How does an antibody grip a surface where oily and polar groups sit side by side? Our site, on the bacterial small ribosomal subunit protein uS19, mixes exposed phenylalanines and valines with glutamates, histidines and backbone amides. Covering the oily groups releases water, but any polar group buried along the way needs a new partner.

Here is the target: MNGTGQKKPIKTWARRADIQPEFVGHTFAVHNGSQFIPVFITENMVGHKLGEFSPTKKFRIHGGKLAKTEEK

And here is the starting antibody Fv: VH: QVKLVESGGGVVQPGRSLRLSCEASGFTVKGNGVHWVRQAPGKGLEWVAVIYQNEGYKYYADSVKGRFTISRDNSKNTVFMQMDSLRAEDTAVYYCHRLDYKSKKFYYYWGQGTLVTVSS VL: DIQMTQSPSTLSASVGDRVTITCRASQFIYNILAWYQQKPGKAPKLLIYKASKLASGVPSRFSGSGSETHFTLTISSLQPDDVATYYCQEGFNYPRTFGQGTKVEIK

Co-folded model of the target and the binder:
């Protein structure tokens, strides 16, 4: 896995995998139930689950705010 | 004992170059990211660059892209930052630092800093 | 790029006071936020990571809270040793960004 910081995403469904130190600097395409969401791994994400950064469509991030498409 | 020591700071004229070094002991630089952070006199902290496991994983602040190059030499356990086309705005104390994650805690290591002054 | 906005810029309080510093991110960063303390002439020292987790060796009077875009650093009882400048930093993206800093003083 080589590159300048824009690497080919590694597709995965393993949303519950703990982010390991070895993952840092890689991009994972993490499935959210309908599509793969690219997640670039930083050092500060170690110890989180991959799926924490691949929310469903209803909760995708927009411009620094949590975007809600529906209200319940 | 983990230790980081910066060197290579000094006074230079605008347009000139300097090479900073961050020598590590008590761990290897190969495994984790090594960052450069700078602080202009009387100002806040500014993140500058990082290098990870291999030279393919490098990131830079926009203010230094195209002018600064971070690299490492694992045989010397040292990270370098080549600073070209220096400007007065690059005047700062430059720190190197690294984060480790062990036993669900982060451990931060910082050098003492090295001063770079860019002036006529 | 993510902008981090701290407030206040300067805070004066008495020993024993509860002080609160806030940090706002220009976009959603989950809990990927750190707080640093810096004393003059010294390198920064990590206080809080993942928004709320206390770093090793940091006194328990420090605490962090918040998620998404709004974050708070609290000192429950200000001590003379806490006179310093405090910075938040997001770890969510590159380039990394710091807040502008908050200088805490004893009045």
């Amino acid at each position: 896995m080589n590159g300048t910081g824009q690497k080919k995403p590694i597709k995965t469904w393993a949303r519950r995998a703990d982010i390991q130190p070895e993952f840092v600097g890689h991009t994972f395409a993490v499935h959210n139930g309908s599509q793969f969401i690219p997640v670039f791994i930083t050092e500060n994400m170690v110890g989180h689950k991959l799926g924490e950064f691949s929310p469903t469509k209803k909760f995708r991030i927009h411009g620094g705010k949590l975007a809600k498409t529906e209200e319940k | 004992q983990v230790k980081l020591v910066e060197s290579g700071g000094g006074v230079v004229q605008p347009g000139r170059s300097l090479r900073l070094s961050c020598e590590a002991s008590g761990f290897t630089v190969k495994g984790n990211g090594v960052h450069w952070v700078r602080q202009a006199p009387g100002k806040g902290l500014e993140w500058v660059a990082v290098i990870y496991q291999n030279e393919g994983y490098k990131y830079y602040a926009d203010s230094v892209k195209g002018r600064f190059t971070i690299s490492r030499d694992n045989s010397k356990n040292t990270v370098f930052m080549q600073m070209d086309s220096l400007r007065a705005e690059d005047t700062a104390v430059y720190y190197c630092h690294r984060l480790d994650y062990k036993s669900k805690k982060f451990y931060y290591y910082w050098g003492q800093g090295t001063l770079v002054t860019v002036s006529s | 790029d993510i902008q981090m906005t701290q407030s206040p810029s300067t805070l004066s309080a008495s020993v024993g006071d509860r002080v609160t510093i806030t940090c706002r991110a220009s976009q959603f960063i989950y809990n990927i936020l750190a707080w640093y303390q810096q004393k003059p002439g010294k390198a920064p020292k990590l206080l809080i990571y993942k928004a709320s987790k206390l770093a090793s060796g940091v006194p328990s009077r420090f605490s962090g809270s918040g998620s998404e875009t709004h974050f708070t650093l609290t000192i429950s009882s200000l001590q003379p040793d806490d006179v310093a400048t405090y910075y938040c930093q997001e770890g969510f993206n590159y380039p990394r960004t710091f807040g502008q800093g908050t200088k805490v003083e004893i009045k």

All the structures and binding effects we discuss are predicted, not measured. Antibody residues carry H: or L: for the heavy or light chain, target residues carry no prefix, and numbering is sequential along each chain. Each mutant is made from, and compared with, the best design so far, which we call the parent.

## Mutant 1

We begin with Y to K at position H:57, Y to N at L:30 and R to H at L:96. The modelled interface deteriorates. In the parent, H:Y57 lies against K7 and G25 and hydrogen-bonds to the M1 backbone, L:Y30 covers F53, and L:R96 hydrogen-bonds to N44. The mutant cannot be placed reliably, so we cannot tell which change matters.

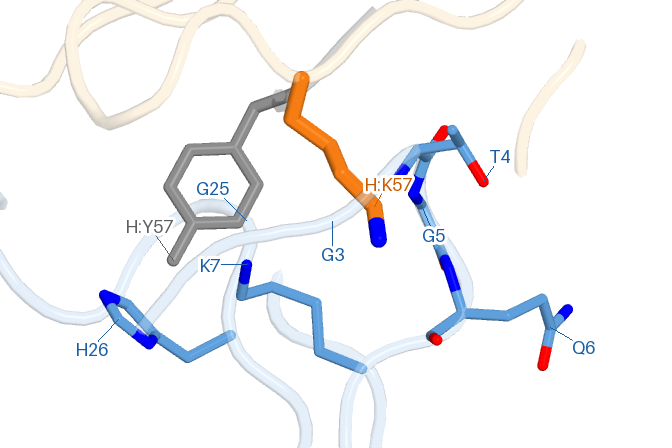
Y to K at H:57, overlaid on the parent's pose near K7, G25 and H26, with the old side chain gray, the new one orange and target residues blue. The close-ups each come from a single predicted structure, whose polar contacts are dashed; the discussion ignores those that don't recur across predictions.

## Mutant 2

Next come N to F at position H:54 and G to S at L:91, and predicted affinity decreases. H:N54 only grazes N2, while L:G91 hydrogen-bonds to T42 through its backbone. A side chain so close to the target might crowd it, but the mutant's pose is too uncertain to say.

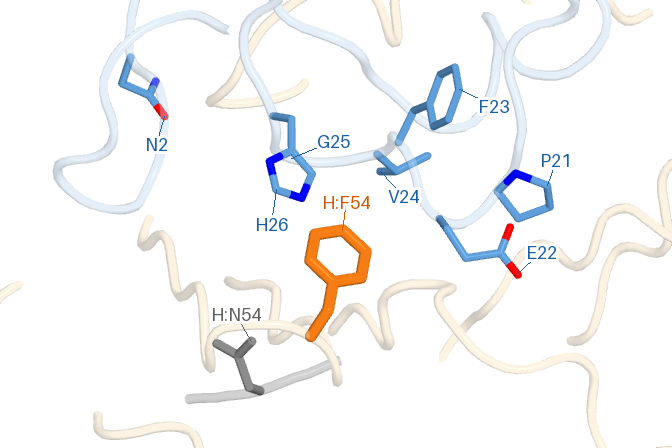
N to F at H:54, with target N2, V24, G25 and H26.

## Mutant 3

Now take F to W at position L:28 and Y to P at L:94. The modelled interface improves. In CDR-L1, the phenylalanine touches L66, whereas the broader indole spreads over F53, P55, F59 and I61, a plausible hydrophobic gain. Proline keeps the tyrosine's contact with F40.

The pose shifts too: L:Y30 gains a hydrogen bond to E52 and H:Y52 reaches G25 and F40, although H:G33 loses its backbone bond to E43. Both substitutions go forward.

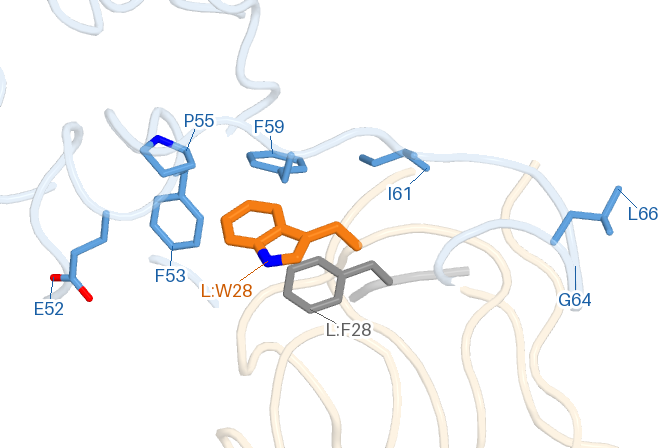
F to W at L:28, with target F53, P55, F59, I61 and L66.

## Mutant 4

With G to A at position H:56, G to F at L:91 and P to V at L:94, predicted affinity decreases sharply. In the parent, H:G56 skims G5 and K7, L:G91 bonds to T42, and L:P94 meets F40. No dependable pose emerges. A phenyl ring may overfill the glycine's place in CDR-L3.

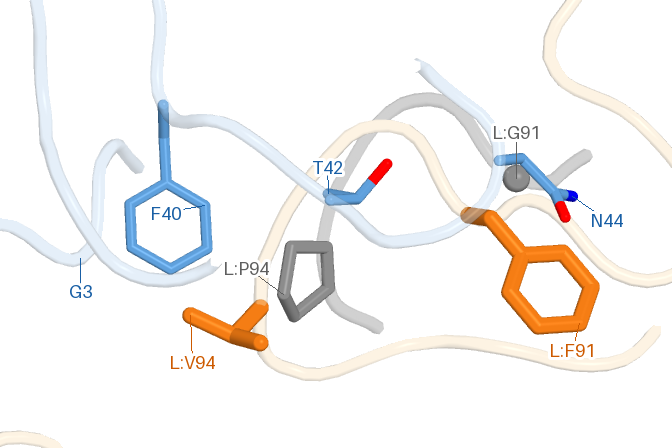
G to F at L:91 and P to V at L:94, with target F40, T42 and N44.

## Mutant 5

In CDR-H3, we try L to H at position H:99 and Y to F at H:101. The pair is computed to be unfavorable. Leucine touches E43 and N44, but histidine keeps only E43. The tyrosine spans P21, V24, E43 and V46, while phenylalanine meets just V46 and G47. That narrower coverage may be the cost.

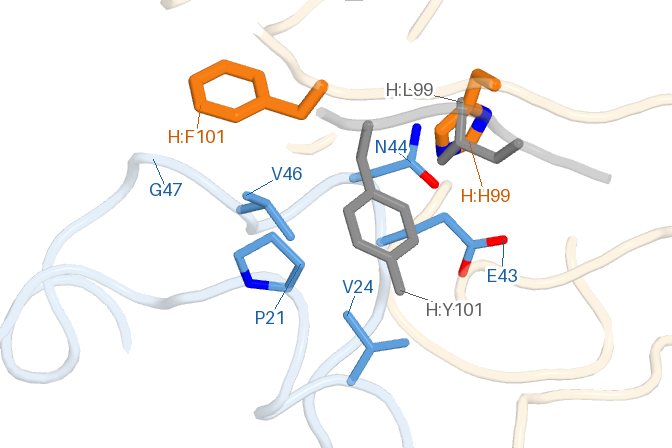
L to H at H:99 and Y to F at H:101, with target P21, V24, E43, N44 and V46.

## Mutant 6

Here we combine N to F at position H:54 with L to I at H:99, and predicted affinity increases. Where asparagine merely brushes G3, the new ring rests against H26. Isoleucine actually loosens the leucine's contact with E43 and N44, so the ring is the likelier contributor, though it is not tested alone. Notice that the same phenylalanine appeared in mutant 2, in different company. The parent takes both substitutions.

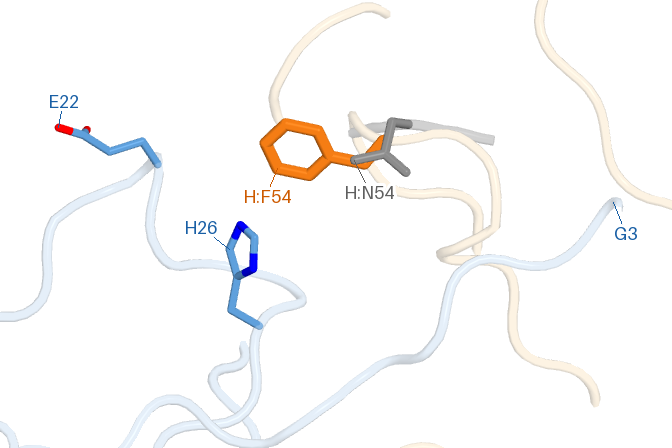
N to F at H:54, with target G3, E22 and H26.

## Mutant 7

What about Q to G at position L:27 with N to Y at L:31? The mutant is far inferior by the score. Locally it looks attractive: glycine gives up only a glancing touch on K65, and tyrosine turns a faint H48 contact into hydrogen bonds with H48 and E52. But the pose moves, L:W28 leaves F53 and P55, and L:Y30 loses its bond to E52. The new bonds apparently cannot repay those losses.

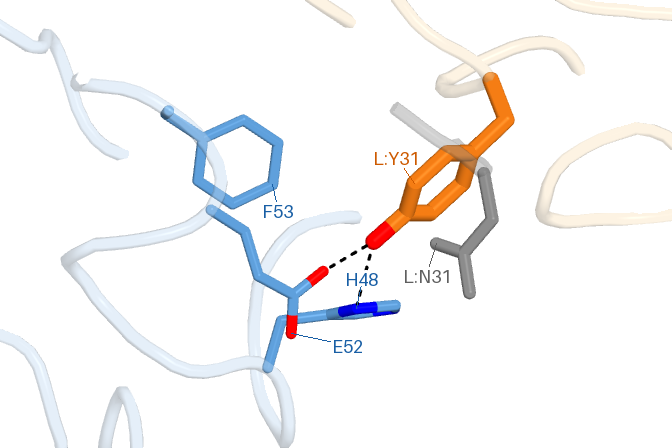
N to Y at L:31, with target H48, E52 and F53.

## Mutant 8

F to S at position H:54 comes with I to L at L:32, and together they are predicted to be harmful. Serine abandons H26. Leucine keeps the isoleucine's contacts with N44, M45 and F53 but misses H48, and in the shifted pose L:F92 comes off F53. The two isomers branch differently, which may matter in so enclosed a spot.

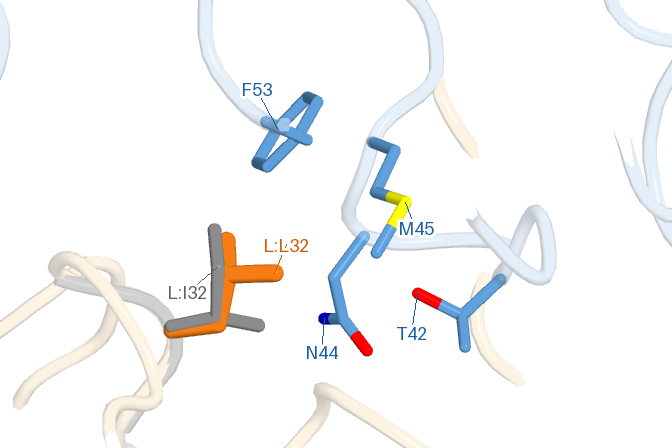
I to L at L:32, with the old binder overlaid on the new pose beside target N44, M45 and F53.

## Mutant 9

We turn to G to D at position H:56 and Y to A at H:59, which are predicted to be harmless. Neither residue at H:56 holds the target. Alanine forfeits the tyrosine's hydrogen bond to K7 and its contact with F40, but H:Y57 moves from K7 and G25 onto F40, perhaps compensating. We keep the parent.

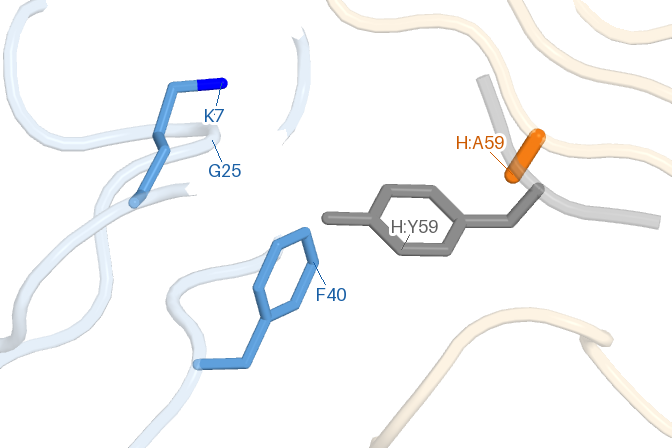
Y to A at H:59, with target K7, G25 and F40.

## Mutant 10

This mutant carries G to A at position H:33, Y to F at H:52 and F to A at H:54. Predicted affinity hardly moves. The added methyl at H:33 firms up a marginal contact with E43. Phenylalanine at H:52 still covers V24, G25 and F40 but loses E43, hydrogen bond included, and H:A54 cannot reach H26. Gains and losses may cancel; evidently the H:54 ring is not indispensable.

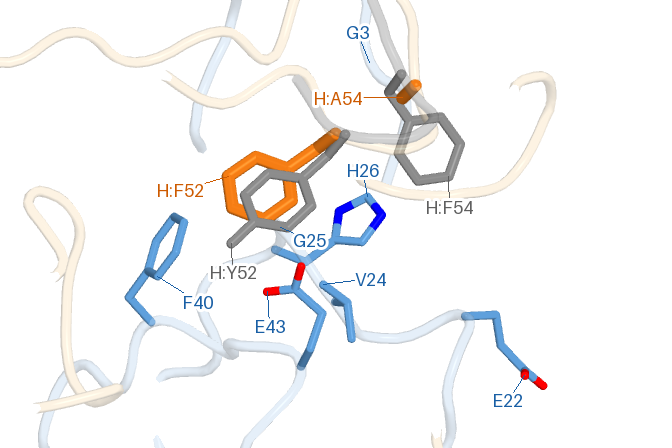
Y to F at H:52 and F to A at H:54, with target V24, G25, H26, F40 and E43.

## Mutant 11

Consider Y to N at position H:59, I to V at H:99 and Y to H at L:30. The modelled interface is essentially unchanged. Asparagine lets go of K7 and F40, and H:Y57 again moves onto F40. Valine meets E43 more fully than isoleucine does. Histidine, also a ring with a hydrogen-bond donor, reproduces the tyrosine's bond to E52 and its contact with F53.

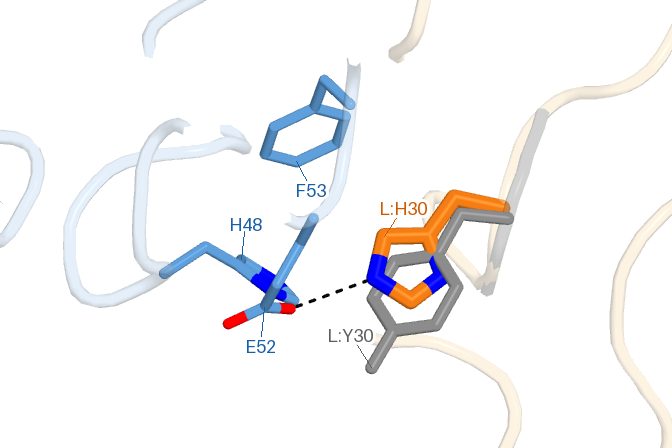
Y to H at L:30, with target H48, E52 and F53.

## Mutant 12

Next are W to F at position L:28 and G to S at L:91, computed to be strongly unfavorable. Serine keeps the backbone bond to T42 and even adds a hydrogen bond to N44. However, phenylalanine holds none of the tryptophan's contacts with F53, P55 and L66, and L:Y30 parts from E52 as the pose shifts. The pattern resembles mutant 7, suggesting that this CDR-L1 grip matters.

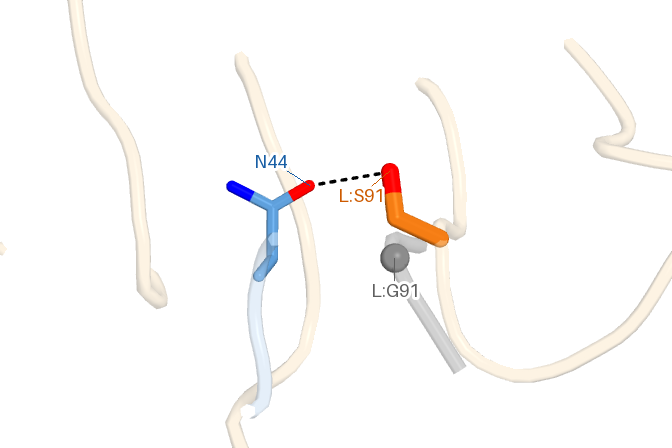
G to S at L:91, with target N44.

## Mutant 13

Under G to D at position H:33, I to T at L:32 and K to W at L:50, the modelled interface deteriorates severely. In the parent, H:G33 sits near E43, L:I32 nestles among N44, M45, H48 and F53, and L:K50 lies along H48. Aspartate could repel E43, and threonine offers less hydrophobic surface, but without a trustworthy pose these remain guesses.

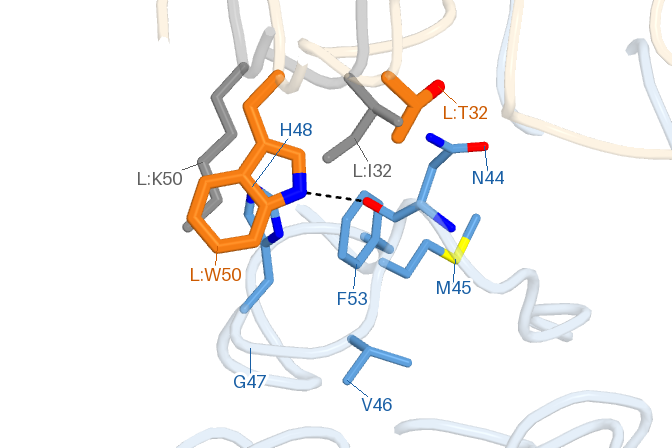
I to T at L:32 and K to W at L:50, with target N44, M45, H48 and F53.

## Mutant 14

G to A at position H:33 and Y to F at H:57 leave predicted affinity about level. Alanine again closes on E43, and phenylalanine retains G25 and H26 while releasing K7. Elsewhere, H:Y101 gains P21, V24 and E43, but H:Y52 loses E43 and L:I32 loses H48. It looks like an even trade.

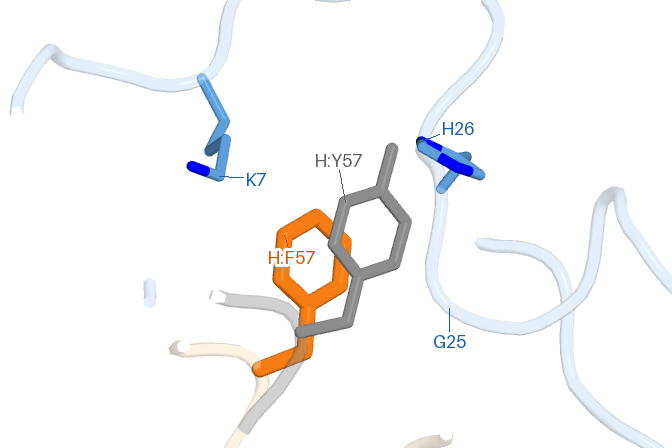
Y to F at H:57, with target K7, G25 and H26.

## Mutant 15

Now we have F to Y at position H:106, N to S at L:31 and F to Y at L:92. This mutant is inferior by the score. H:Y106 stays against N44 and adds hydrogen bonds to the N44 and V46 backbone. Yet L:S31 drops a faint H48 contact, and L:Y92 keeps M45 but loses F53. The pose shifts, parting L:W28 from F53 and P55 and breaking the bond between L:Y30 and E52. Once more, extra hydrogen bonds seem a poor exchange for that grip.

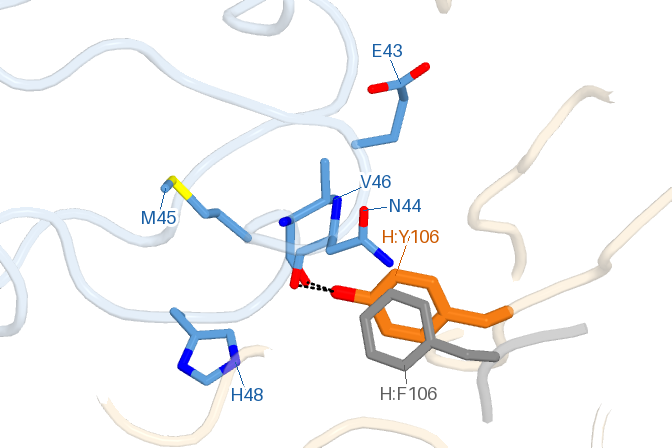
F to Y at H:106, with target N44, M45 and V46.

## Mutant 16

Y to R at position L:30 and N to S at L:93 are computed to be neutral. Arginine replaces the hydrogen bond to E52 with a salt bridge and still lies against F53. Serine keeps a light touch on T42 and loses one on F40. The charge pair brings no evident gain, possibly because both partners must shed water.

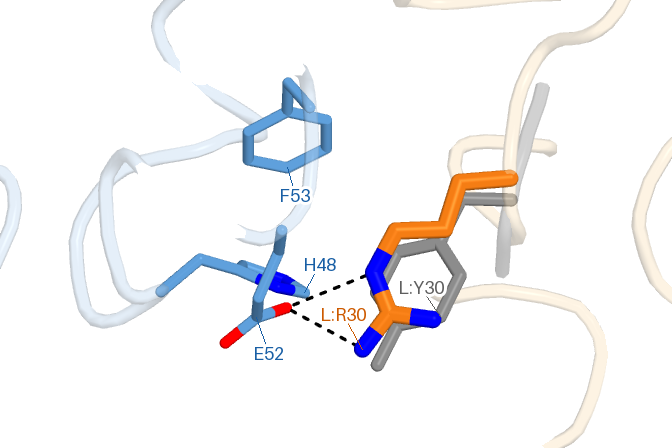
Y to R at L:30, with target H48, E52 and F53.

## Mutant 17

We pair Y to W at position L:30 with G to K at L:91, and predicted affinity decreases steeply. The parent uses these positions to engage E52, F53 and T42; the mutant has no reliable pose. Either larger side chain could be responsible, though every mutant replacing L:G91 has fared worse than its parent.

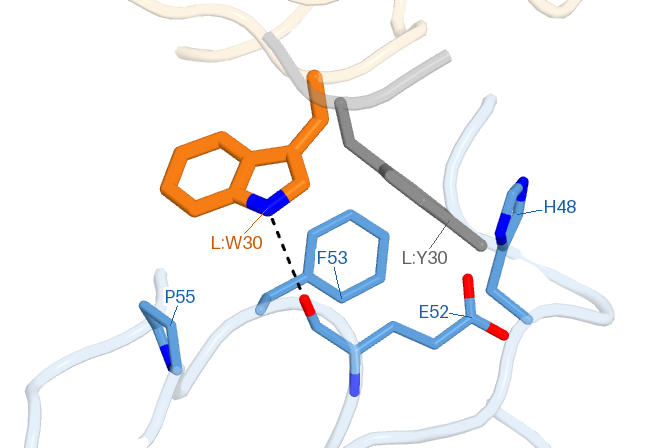
Y to W at L:30, with target E52, F53 and P55.

## Mutant 18

Take G to P at position H:33, Y to V at H:57 and Y to H at L:30. The result is superior by the score. Proline presses against E43, which glycine hardly reaches, and may stiffen CDR-H1. Valine trades K7, G25 and H26 for F40, while histidine preserves the contacts with E52 and F53.

As the pose adjusts, H:Q53 bonds to the V24 backbone, H:F54 reaches G25 and H:Y101 reaches P21, though H:F106 leaves N44. Histidine was part of a neutral mutant earlier, so the heavy-chain pair is the likelier source of the gain. All three are kept.

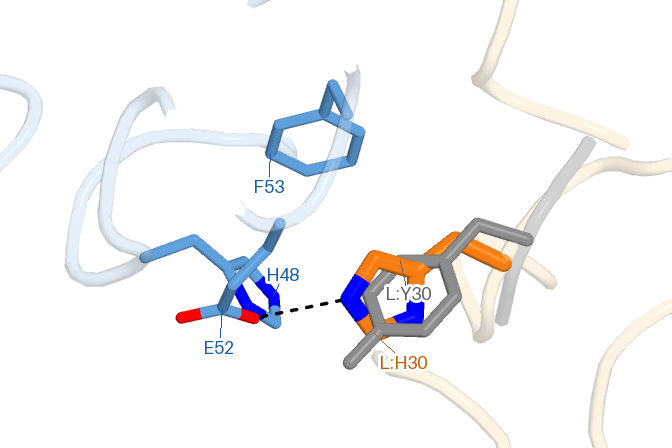
Y to H at L:30, with target H48, E52 and F53.

## What the target wants

Mutant 18 is our best design, far superior to the start by the score, with a confidently modelled interface. It accumulates H:P33, H:F54, H:V57, H:I99, L:W28, L:H30 and L:P94.

Its sequence is: VH: QVKLVESGGGVVQPGRSLRLSCEASGFTVKGNPVHWVRQAPGKGLEWVAVIYQFEGVKYYADSVKGRFTISRDNSKNTVFMQMDSLRAEDTAVYYCHRIDYKSKKFYYYWGQGTLVTVSS VL: DIQMTQSPSTLSASVGDRVTITCRASQWIHNILAWYQQKPGKAPKLLIYKASKLASGVPSRFSGSGSETHFTLTISSLQPDDVATYYCQEGFNPPRTFGQGTKVEIK

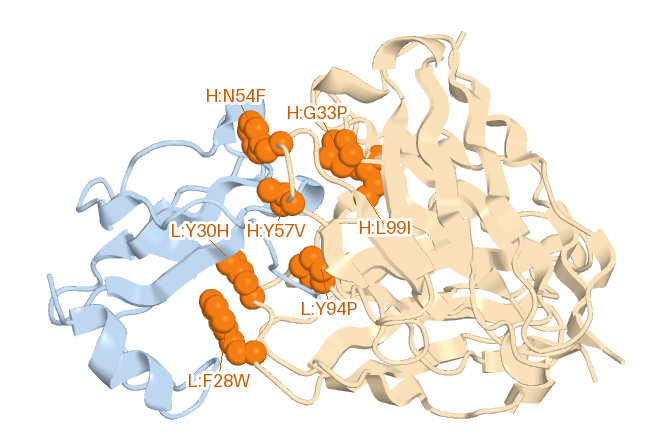
The final complex, with the target pale blue, the binder pale orange and side chains that differ from the start as orange spheres.

Because the substitutions came in groups, these lessons are inferences. The predictions favor, above all, hydrophobic coverage of F53 and its neighbors: tryptophan at L:28 reaching P55, isoleucine at L:32 and phenylalanine at L:92. Beside them, L:30 should contact F53 while donating a hydrogen bond to E52, as tyrosine, histidine and arginine all can.

In the center, they favor glycine at L:91, its backbone bonded to T42, and polar partners for E43 and N44, supplied by H:H35, H:Y52, H:Y108 and L:R96. Compact nonpolar residues at H:33 and H:99 sit well against E43. Farther out, H:Y101 covers P21, V24 and V46, H:F54 meets H26, and H:V57 and L:P94 cover F40, while H:59 tolerates smaller residues.

The predictions argue against a side chain at L:91, more tentatively against an acid facing E43, and against any new hydrogen bond that comes at the price of the light chain's hold on E52, F53 and P55.